Antibody changes at the interface with a SpoVT-AbrB domain protein

The starting design is an antibody Fv whose heavy chain (HC) and light chain (LC) sit against strands and a helical stretch of a SpoVT-AbrB domain-containing protein from Comamonadaceae. All structures and outcomes here are model predictions, and none is an experimental result.

Target: MPTVTVSSKFQVVIPQTIREQMAIEPGARFSVVRHGKAIELIPVPTLEELQAELRGIPTDIVDDPERF

Starting design: VH: QVQLQESGPGLVKPSQTLSLTCSFSGFSFRTGFSLVGWIRQPSGKGLEWLAHIDYTGSATYNPSLKSRLTISKDTSKNQVSLKITSVTAADTAVYFCARIRRIIYVLSSWGQGTLVTVSS VL: DIQMTQSTSSLSASVGDRVTITCRASQSIDNFLNWYQQKPGKAVKLLIYWASKLYSGVPSRFSGSGSGTDYTLTISSLQQEDFATYFCQQSYDSAWTFGQGTKLEIK

Predicted structure:
């Protein structure tokens, strides 16, 4: 189970084994969701699909792309 | 719009395996944003979450029941199934499936439920 | 695991009343608390998420409050259609649990 350390700028590097397993490429987009004590990264295929999933959810609650 | 419908056997004998199917429409089950899960309610009692699954097949189970539960999906058919092995009278309940909106972790839409009775 | 307690199993009230239903978690759940409404013969409905956020399409007479371990659902002016059973549910950990329910009945 790979571990990562959060940097002073609050960055993490996705481990290579996970990037290969999920076919993650540079420029891939993820929605970030907190679930209790966990942080979850959910792949976002397109902005249109993300906007559809956010329908009816206030933007100040869900995600601030400028914080990530 | 969003609809979920449970299908089950109605009556199951003790020690047998209970199988349930949820058929749904009105949301995408092809991204990580929606999960589908199962909740049950014994007569006159509260709600008990059982399991949920994402479109890749990644599942989470109620730890008290995990050894008897299997949740599976058929993404192309918009179906999710639940099996409960070695049933007893304690498994008699109304079984609901529900959509989970993962962005806010809520059971946003529920089916009407299907009664399963475990009786000899 | 996290136990959710609704200490009142049933509550009698009249149309127009202000009603408060309470829910207590066995540990802090950091506002990962949802409220649901169940009526016989109808699908369960989500009312409130993240302790205090009104879900889309839910009447504004419903509100939620609380933090830490103590949460409340309030109906500001009870309507005929609000007689139902209300459940709280925590989504803080992976083993989701519900309160036992509070049945709201006509006085």
């Amino acid at each position: 189970m790979p571990t990562v350390t959060v940097s002073s700028k609050f960055q993490v590097v996705i481990p290579q084994t996970i990037r290969e397993q999920m076919a993650i490429e540079p420029g891939a987009r993820f929605s970030v969701v907190r679930h209790g004590k966990a942080i979850e990264l959910i792949p976002v295929p397109t902005l249109e699909e993300l906007q559809a999933e956010l329908r009816g959810i206030p933007t100040d609650i869900v995600d601030d792309p400028e914080r990530f | 719009q969003v609809q979920l419908q449970e299908s089950g056997p109605g009556l199951v004998k003790p020690s047998q395996t209970l199988s349930l199917t949820c058929s749904f429409s009105g949301f995408s089950f092809r991204t990580g944003f929606s999960l589908v899960g199962w909740i049950r309610q014994p007569s006159g009692k509260g709600l008990e979450w059982l399991a949920h699954i994402d479109y890749t097949g990644s599942a989470t189970y109620n730890p008290s029941l995990k050894s008897r539960l299997t949740i599976s999906k058929d993404t192309s058919k918009n179906q999710v199934s639940l099996k409960i092995t070695s049933v007893t009278a304690a498994d008699t309940a109304v079984y609901f499936c529900a959509r989970i909106r993962r962005i806010i972790y809520v059971l946003s839409s529920w089916g009407q439920g299907t009664l399963v009775t475990v009786s000899s | 695991d996290i136990q959710m307690t609704q200490s009142t199993s049933s509550l009698s009230a009249s149309v127009g009343d202000r009603v408060t239903i309470t829910c207590r978690a066995s540990q802090s759940i950091d506002n990962f608390l949802n409220w649901y409404q169940q009526k016989p013969g109808k699908a369960v409905k989500l009312l409130i998420y993240w302790a205090s956020k009104l879900y889309s399409g839910v009447p504004s007479r419903f509100s939620g409050s609380g933090s830490g371990t103590d949460y409340t659902l309030t109906i500001s002016s009870l309507q005929q259609e609000d007689f139902a059973t209300y459940f709280c549910q925590q989504s803080y950990d992976s083993a989701w649990t519900f309160g036992q329910g509070t049945k709201l009945e006509i006085k």

Numbering is sequential along each chain, and residues without HC or LC belong to the target. CDR-H3 forms salt bridges from HC Arg99 to Glu53 and from HC Arg102 to Glu40, and also covers Ile57. HC Phe33 lies against Ile42 and Leu50. The light chain meets the segment from Arg34 to Lys37 and, through CDR-L2, Ile61. This design is the first current lead.

Round 1. What does LC p.Asp30Leu do in CDR-L1, where the aspartate forms a salt bridge with Arg34? Prediction: The variant scores below the current lead. Leucine only grazes Arg34, so the charge pair is probably lost with little in return.

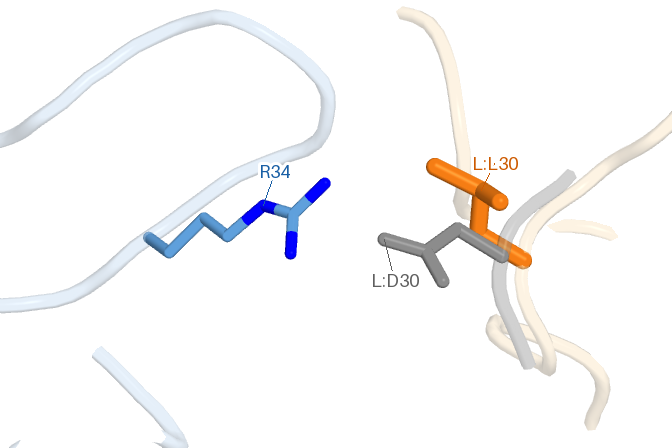
LC p.Asp30Leu beside Arg34, with the old side chain gray, the new one orange and target residues blue. The close-ups each come from a single predicted structure, whose polar contacts are dashed; some don't hold up in repeat predictions, and the text doesn't count them.

Round 2. HC Arg102 pairs with Glu40 and rests against Ile42; how does HC p.Arg102Ser fare? Prediction: It is far inferior by the score. The complex cannot be modelled reliably, leaving the loss of arginine's charge and reach as only a possible explanation.

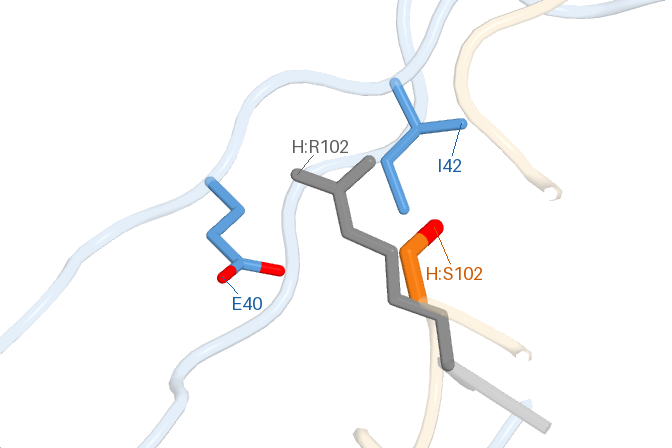
HC p.Arg102Ser with target Glu40 and Ile42.

Round 3. What if HC p.Arg102Ile puts a branched hydrocarbon in place of that same arginine, beside Glu40 and Ile42? Prediction: The change is highly damaging. Isoleucine could in principle suit the nonpolar Ile42, but no dependable placement emerges to show what it does.

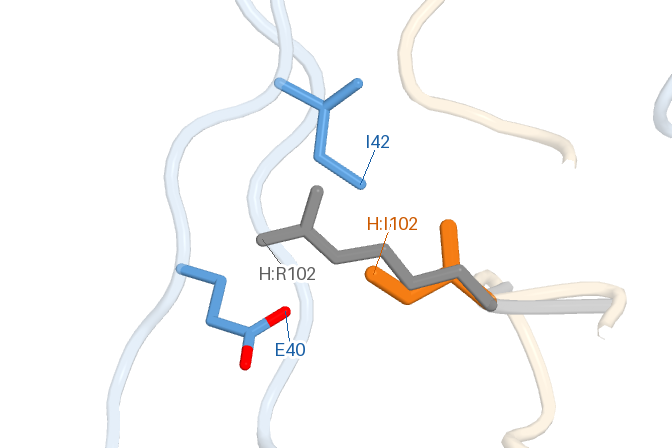
HC p.Arg102Ile with target Glu40 and Ile42.

Round 4. And HC p.Arg102Ala, which cuts the side chain touching Glu40 and Ile42 to a methyl group? Prediction: This variant scores above the current lead and replaces it. The alanine backbone hydrogen-bonds to His35, HC Ile103 reaches Val33, and LC Tyr92 gains a backbone hydrogen bond with Lys37, while HC Tyr105 leaves Val33 and Glu40. The Glu40 salt bridge is evidently dispensable. Given the serine and isoleucine results, this rearrangement may need a residue both small and nonpolar.

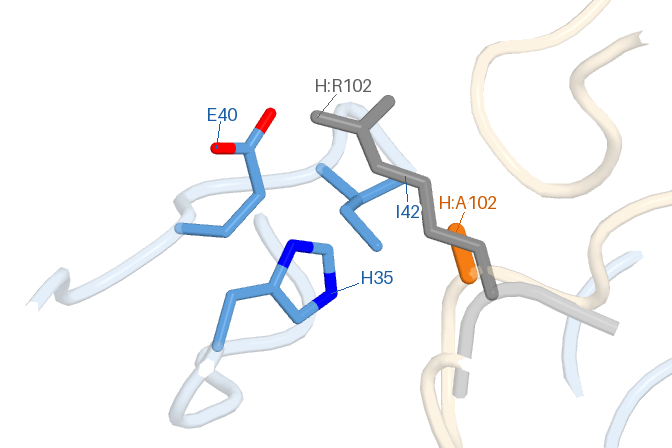
HC p.Arg102Ala with target His35, Glu40 and Ile42.

Round 5. HC Phe33 touches Ser31, Ile42, Leu50 and Glu53, LC Phe32 touches Arg34 and Gly36, and LC Tyr92 meets Gly36 and Lys37. What comes of HC p.Phe33Tyr + LC p.Phe32Tyr + LC p.Tyr92Arg? Prediction: The combination scores far below the current lead. Its binding geometry is uncertain, and this round alone cannot assign blame.

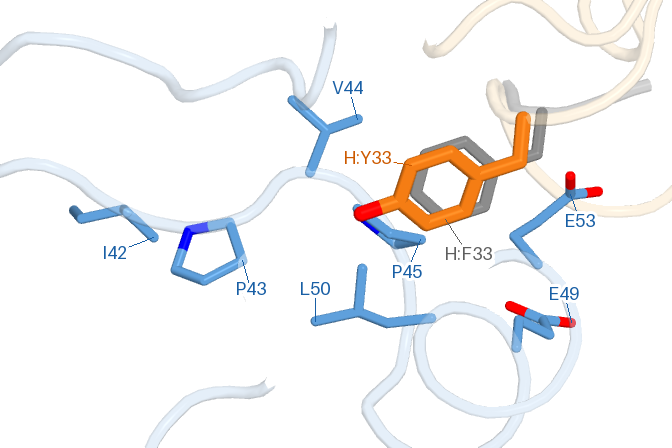
HC p.Phe33Tyr among target residues including Ile42, Val44, Leu50 and Glu53.

Round 6. How does LC p.Phe32Tyr behave alone, adding a hydroxyl to the ring beside Arg34 and Gly36? Prediction: The variant is expected to bind much more weakly. No trustworthy complex results, though one possibility is that the hydroxyl makes the ring too long for this site.

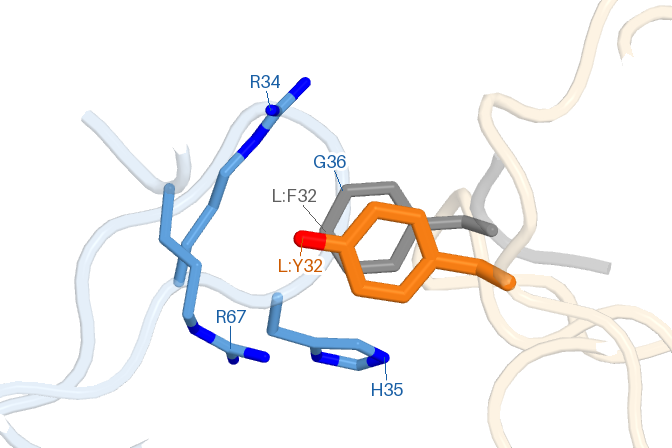
LC p.Phe32Tyr with target Arg34, His35, Gly36 and Arg67.

Round 7. What about HC p.Phe33Tyr alone, at the CDR-H1 ring that meets Ser31, Ile42, Leu50 and Glu53? Prediction: It is severely damaging too, and the antibody's position is unresolved. Burying a hydroxyl against a largely nonpolar patch may be costly. Either tyrosine change could account for round 5.

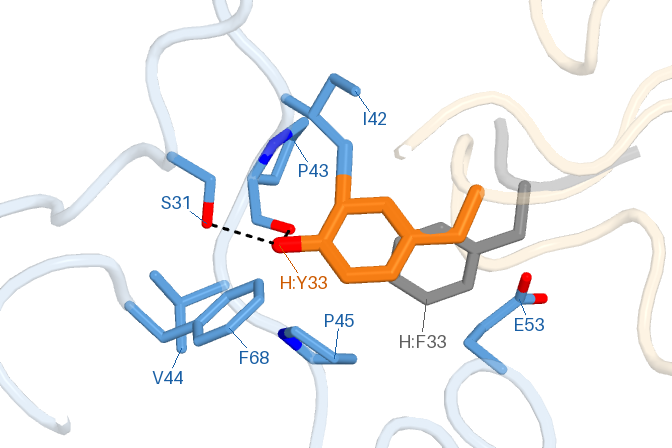
HC p.Phe33Tyr near target Ser31, Ile42, Val44 and Glu53.

Round 8. HC Ile104 in CDR-H3 lies against Ile57; what follows from HC p.Ile104Pro? Prediction: The score puts it far below the current lead. There is no reliable structure to inspect, but proline restricts the backbone and removes an amide hydrogen, which could distort the loop.

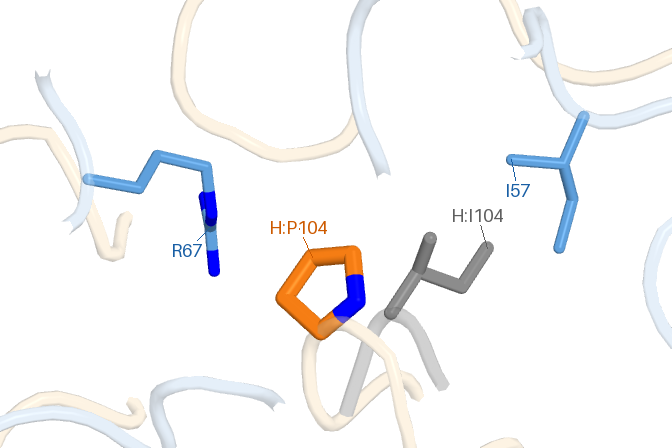
HC p.Ile104Pro laid onto the earlier design's pose, with target Ile57 and Arg67.

Round 9. HC Phe33 covers the Ile42 and Leu50 patch, HC Tyr105 touches His35, and LC Asp93 forms a salt bridge with Lys37. How does HC p.Phe33Tyr + HC p.Tyr105Ile + LC p.Asp93Gln compare? Prediction: It is greatly inferior by the score, with no credible binding arrangement. HC p.Phe33Tyr is damaging by itself, so the other changes cannot be judged.

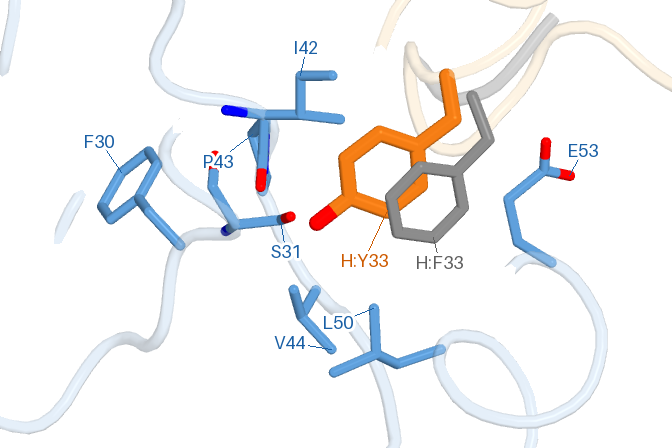
HC p.Phe33Tyr laid onto the earlier design's pose, near target Ser31, Ile42, Leu50 and Glu53.

Round 10. LC Phe32 rests on Arg34 and Gly36, framework residue LC Tyr49 meets Ile61, and LC Ser56 in CDR-L2 brushes Gly56. What is the effect of LC p.Phe32Asp + LC p.Tyr49Val + LC p.Ser56Leu? Prediction: The set is advantageous, and all three changes are carried forward. LC Asp32 forms salt bridges with Arg34 and Arg67, LC Val49 keeps the Ile61 contact, and LC Leu56 settles against Pro58. HC Phe33 gains Glu49, while HC Arg101 shifts a hydrogen bond from the backbone of Arg55 to that of Gly56. Charge pairing and nonpolar packing plausibly both help, but their shares cannot be separated.

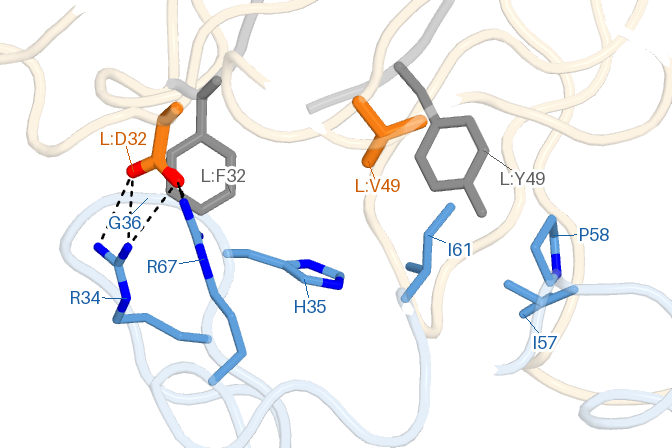
LC p.Phe32Asp + LC p.Tyr49Val with target residues including Arg34, Pro58, Ile61 and Arg67.

Round 11. What happens when HC p.Ile103Val shortens a CDR-H3 side chain that touches Val33 and Ile57? Prediction: The computed binding is weaker. Valine keeps Ile57 but misses Val33, and HC Phe33 loses Glu49. The smaller side chain probably fills this space less well.

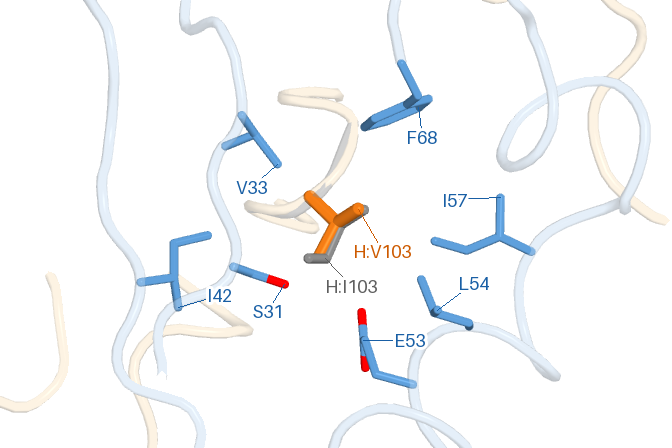
HC p.Ile103Val near target Val33, Leu54 and Ile57.

Round 12. LC Asp32 pairs with Arg34 and Arg67; how does LC p.Asp32Glu do? Prediction: It scores far below the current lead, and its placement is uncertain. The charge is unchanged, suggesting that side-chain length and geometry matter beside these arginines.

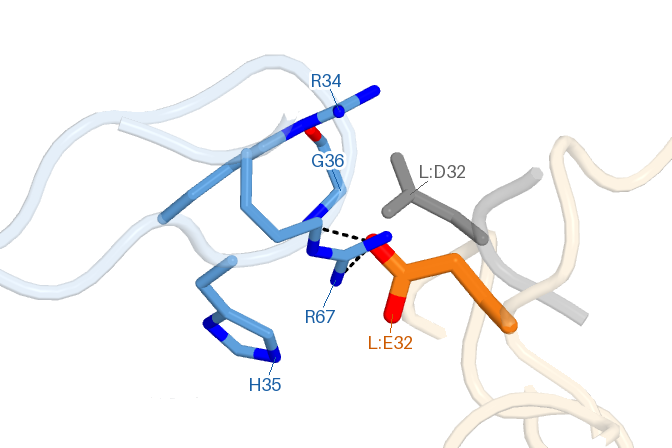
LC p.Asp32Glu with target Arg34, His35, Gly36 and Arg67.

Round 13. LC Asp30 now has a backbone hydrogen bond to Arg67 as well as its Arg34 salt bridge. What does LC p.Asp30Leu do in this setting? Prediction: Superior by the score, the variant becomes the current lead. Leucine only skims Arg34 and Arg67, so its contacts do not explain the gain. Unlike in round 1, LC Asp32 is present to pair with both arginines, perhaps making the neighbouring acid redundant.

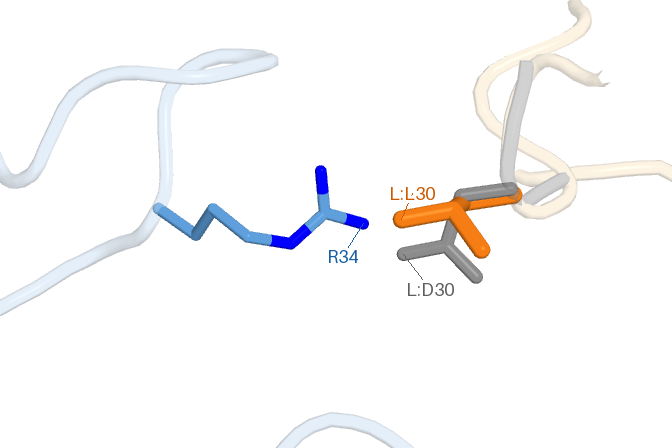
LC p.Asp30Leu with target Arg34.

Round 14. HC Ala102 bonds through its backbone to His35, LC Val49 touches Ile61, and LC Leu56 touches Pro58. What if HC p.Ala102Arg + LC p.Val49Tyr + LC p.Leu56Ser restores the starting residues? Prediction: Much weaker binding is expected. Arginine regains Glu40 and Ile42, but tyrosine makes only glancing contact with Ile57 and Pro58, as does serine with Gly56. HC Arg101 loses Gly56, and LC Lys53 no longer packs against Asp64. The recovered salt bridge apparently cannot offset these losses, although no single reversal is isolated.

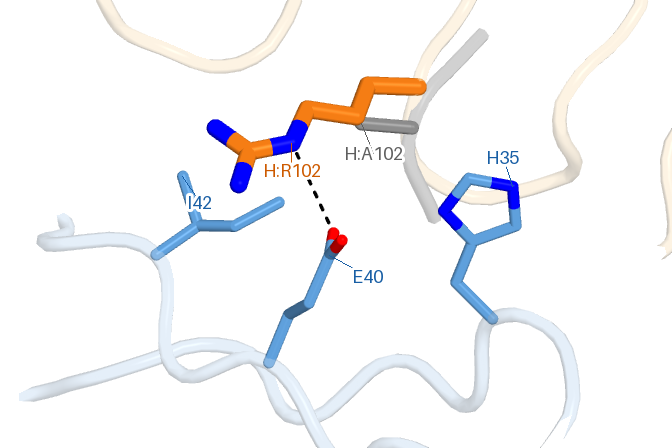
HC p.Ala102Arg with target His35, Glu40 and Ile42.

Round 15. How does HC p.Tyr105Pro fare, replacing the CDR-H3 ring that leans on His35? Prediction: It is inferior by the score. Proline still touches His35, and HC Ile104 gains Ile61, so the contacts offer no clear cause. A smaller surface or a stiffer backbone may be responsible.

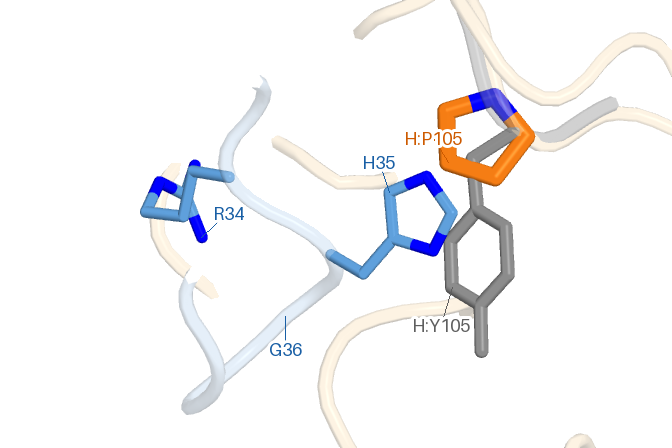
HC p.Tyr105Pro with target Arg34, His35 and Gly36.

Round 16. In the current lead, HC Ile103 touches Ile57; what does HC p.Ile103Tyr bring? Prediction: The change is damaging. Tyrosine reaches Ser31, Val33, Leu54, Val62 and Phe68 but gives up Ile57, while HC Phe33 trades Glu49 for Ser31. Taken with the valine result, this suggests that isoleucine's fit matters more than a wider spread of contacts.

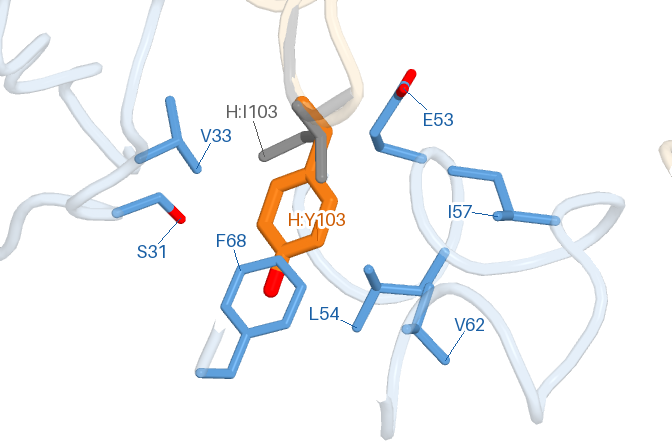
HC p.Ile103Tyr among target Ser31, Val33, Leu54, Ile57, Val62 and Phe68.

Round 17. LC Val49 sits against Ile61; what results from LC p.Val49Trp? Prediction: The variant scores far below the current lead. Tryptophan touches both Pro58 and Ile61, but HC Arg101 loses its Glu53 salt bridge and swaps its hydrogen bond from the Gly56 backbone to that of Arg55. HC Phe33 also loses Glu49. The bulky ring may shift the target against the heavy chain.

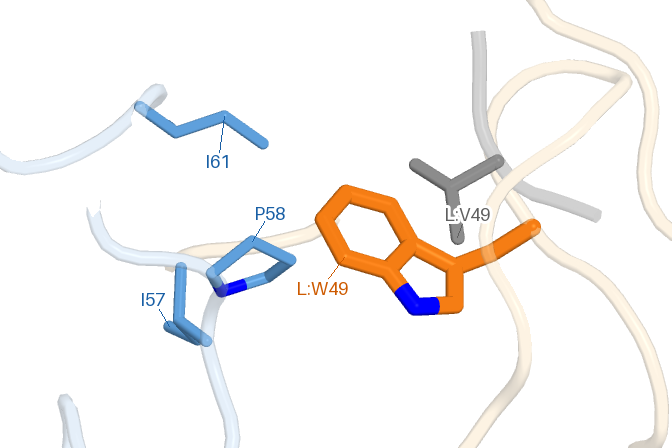
LC p.Val49Trp with target Ile57, Pro58 and Ile61.

The best design overall comes from round 13 and carries HC p.Arg102Ala + LC p.Asp30Leu + LC p.Phe32Asp + LC p.Tyr49Val + LC p.Ser56Leu. It scores far above the start, and its interface is predicted with confidence.

Final design: VH: QVQLQESGPGLVKPSQTLSLTCSFSGFSFRTGFSLVGWIRQPSGKGLEWLAHIDYTGSATYNPSLKSRLTISKDTSKNQVSLKITSVTAADTAVYFCARIRAIIYVLSSWGQGTLVTVSS VL: DIQMTQSTSSLSASVGDRVTITCRASQSILNDLNWYQQKPGKAVKLLIVWASKLYLGVPSRFSGSGSGTDYTLTISSLQQEDFATYFCQQSYDSAWTFGQGTKLEIK

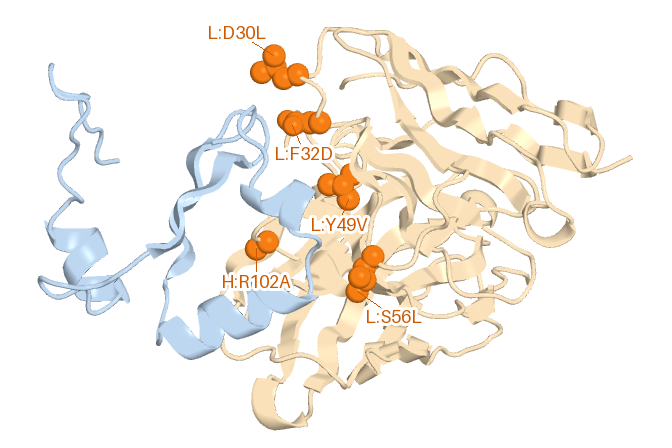
The whole final complex, with the target pale blue, the binder pale orange and side chains that differ from the start as orange spheres.

What does this target want from a binder? The predictions favor closely fitted nonpolar side chains: HC Phe33 against Ile42, Val44 and Leu50, HC Ile103 and HC Ile104 against Ile57, and LC Val49 and LC Leu56, introduced together, against Ile61 and Pro58. LC Trp50 covers Ile61, Arg67 and Phe68. Beside His35, they favor the small HC Ala102 and the aromatic HC Tyr105.

Around these patches, the favored design matches charges. LC Asp32 pairs with Arg34 and Arg67, and in that design leucine is preferred to another acid at LC position 30. HC Arg99 and HC Arg101 pair with Glu53, LC Lys53 with Asp64, and LC Asp93 with Lys37, though none of these is tested alone.

The predictions argue against tyrosine at HC position 33, tyrosine or glutamate at LC position 32, serine or isoleucine at HC position 102, valine or tyrosine at HC position 103, proline at HC positions 104 and 105, and tryptophan at LC position 49. Even one added hydroxyl or methylene can carry a large predicted cost on this surface.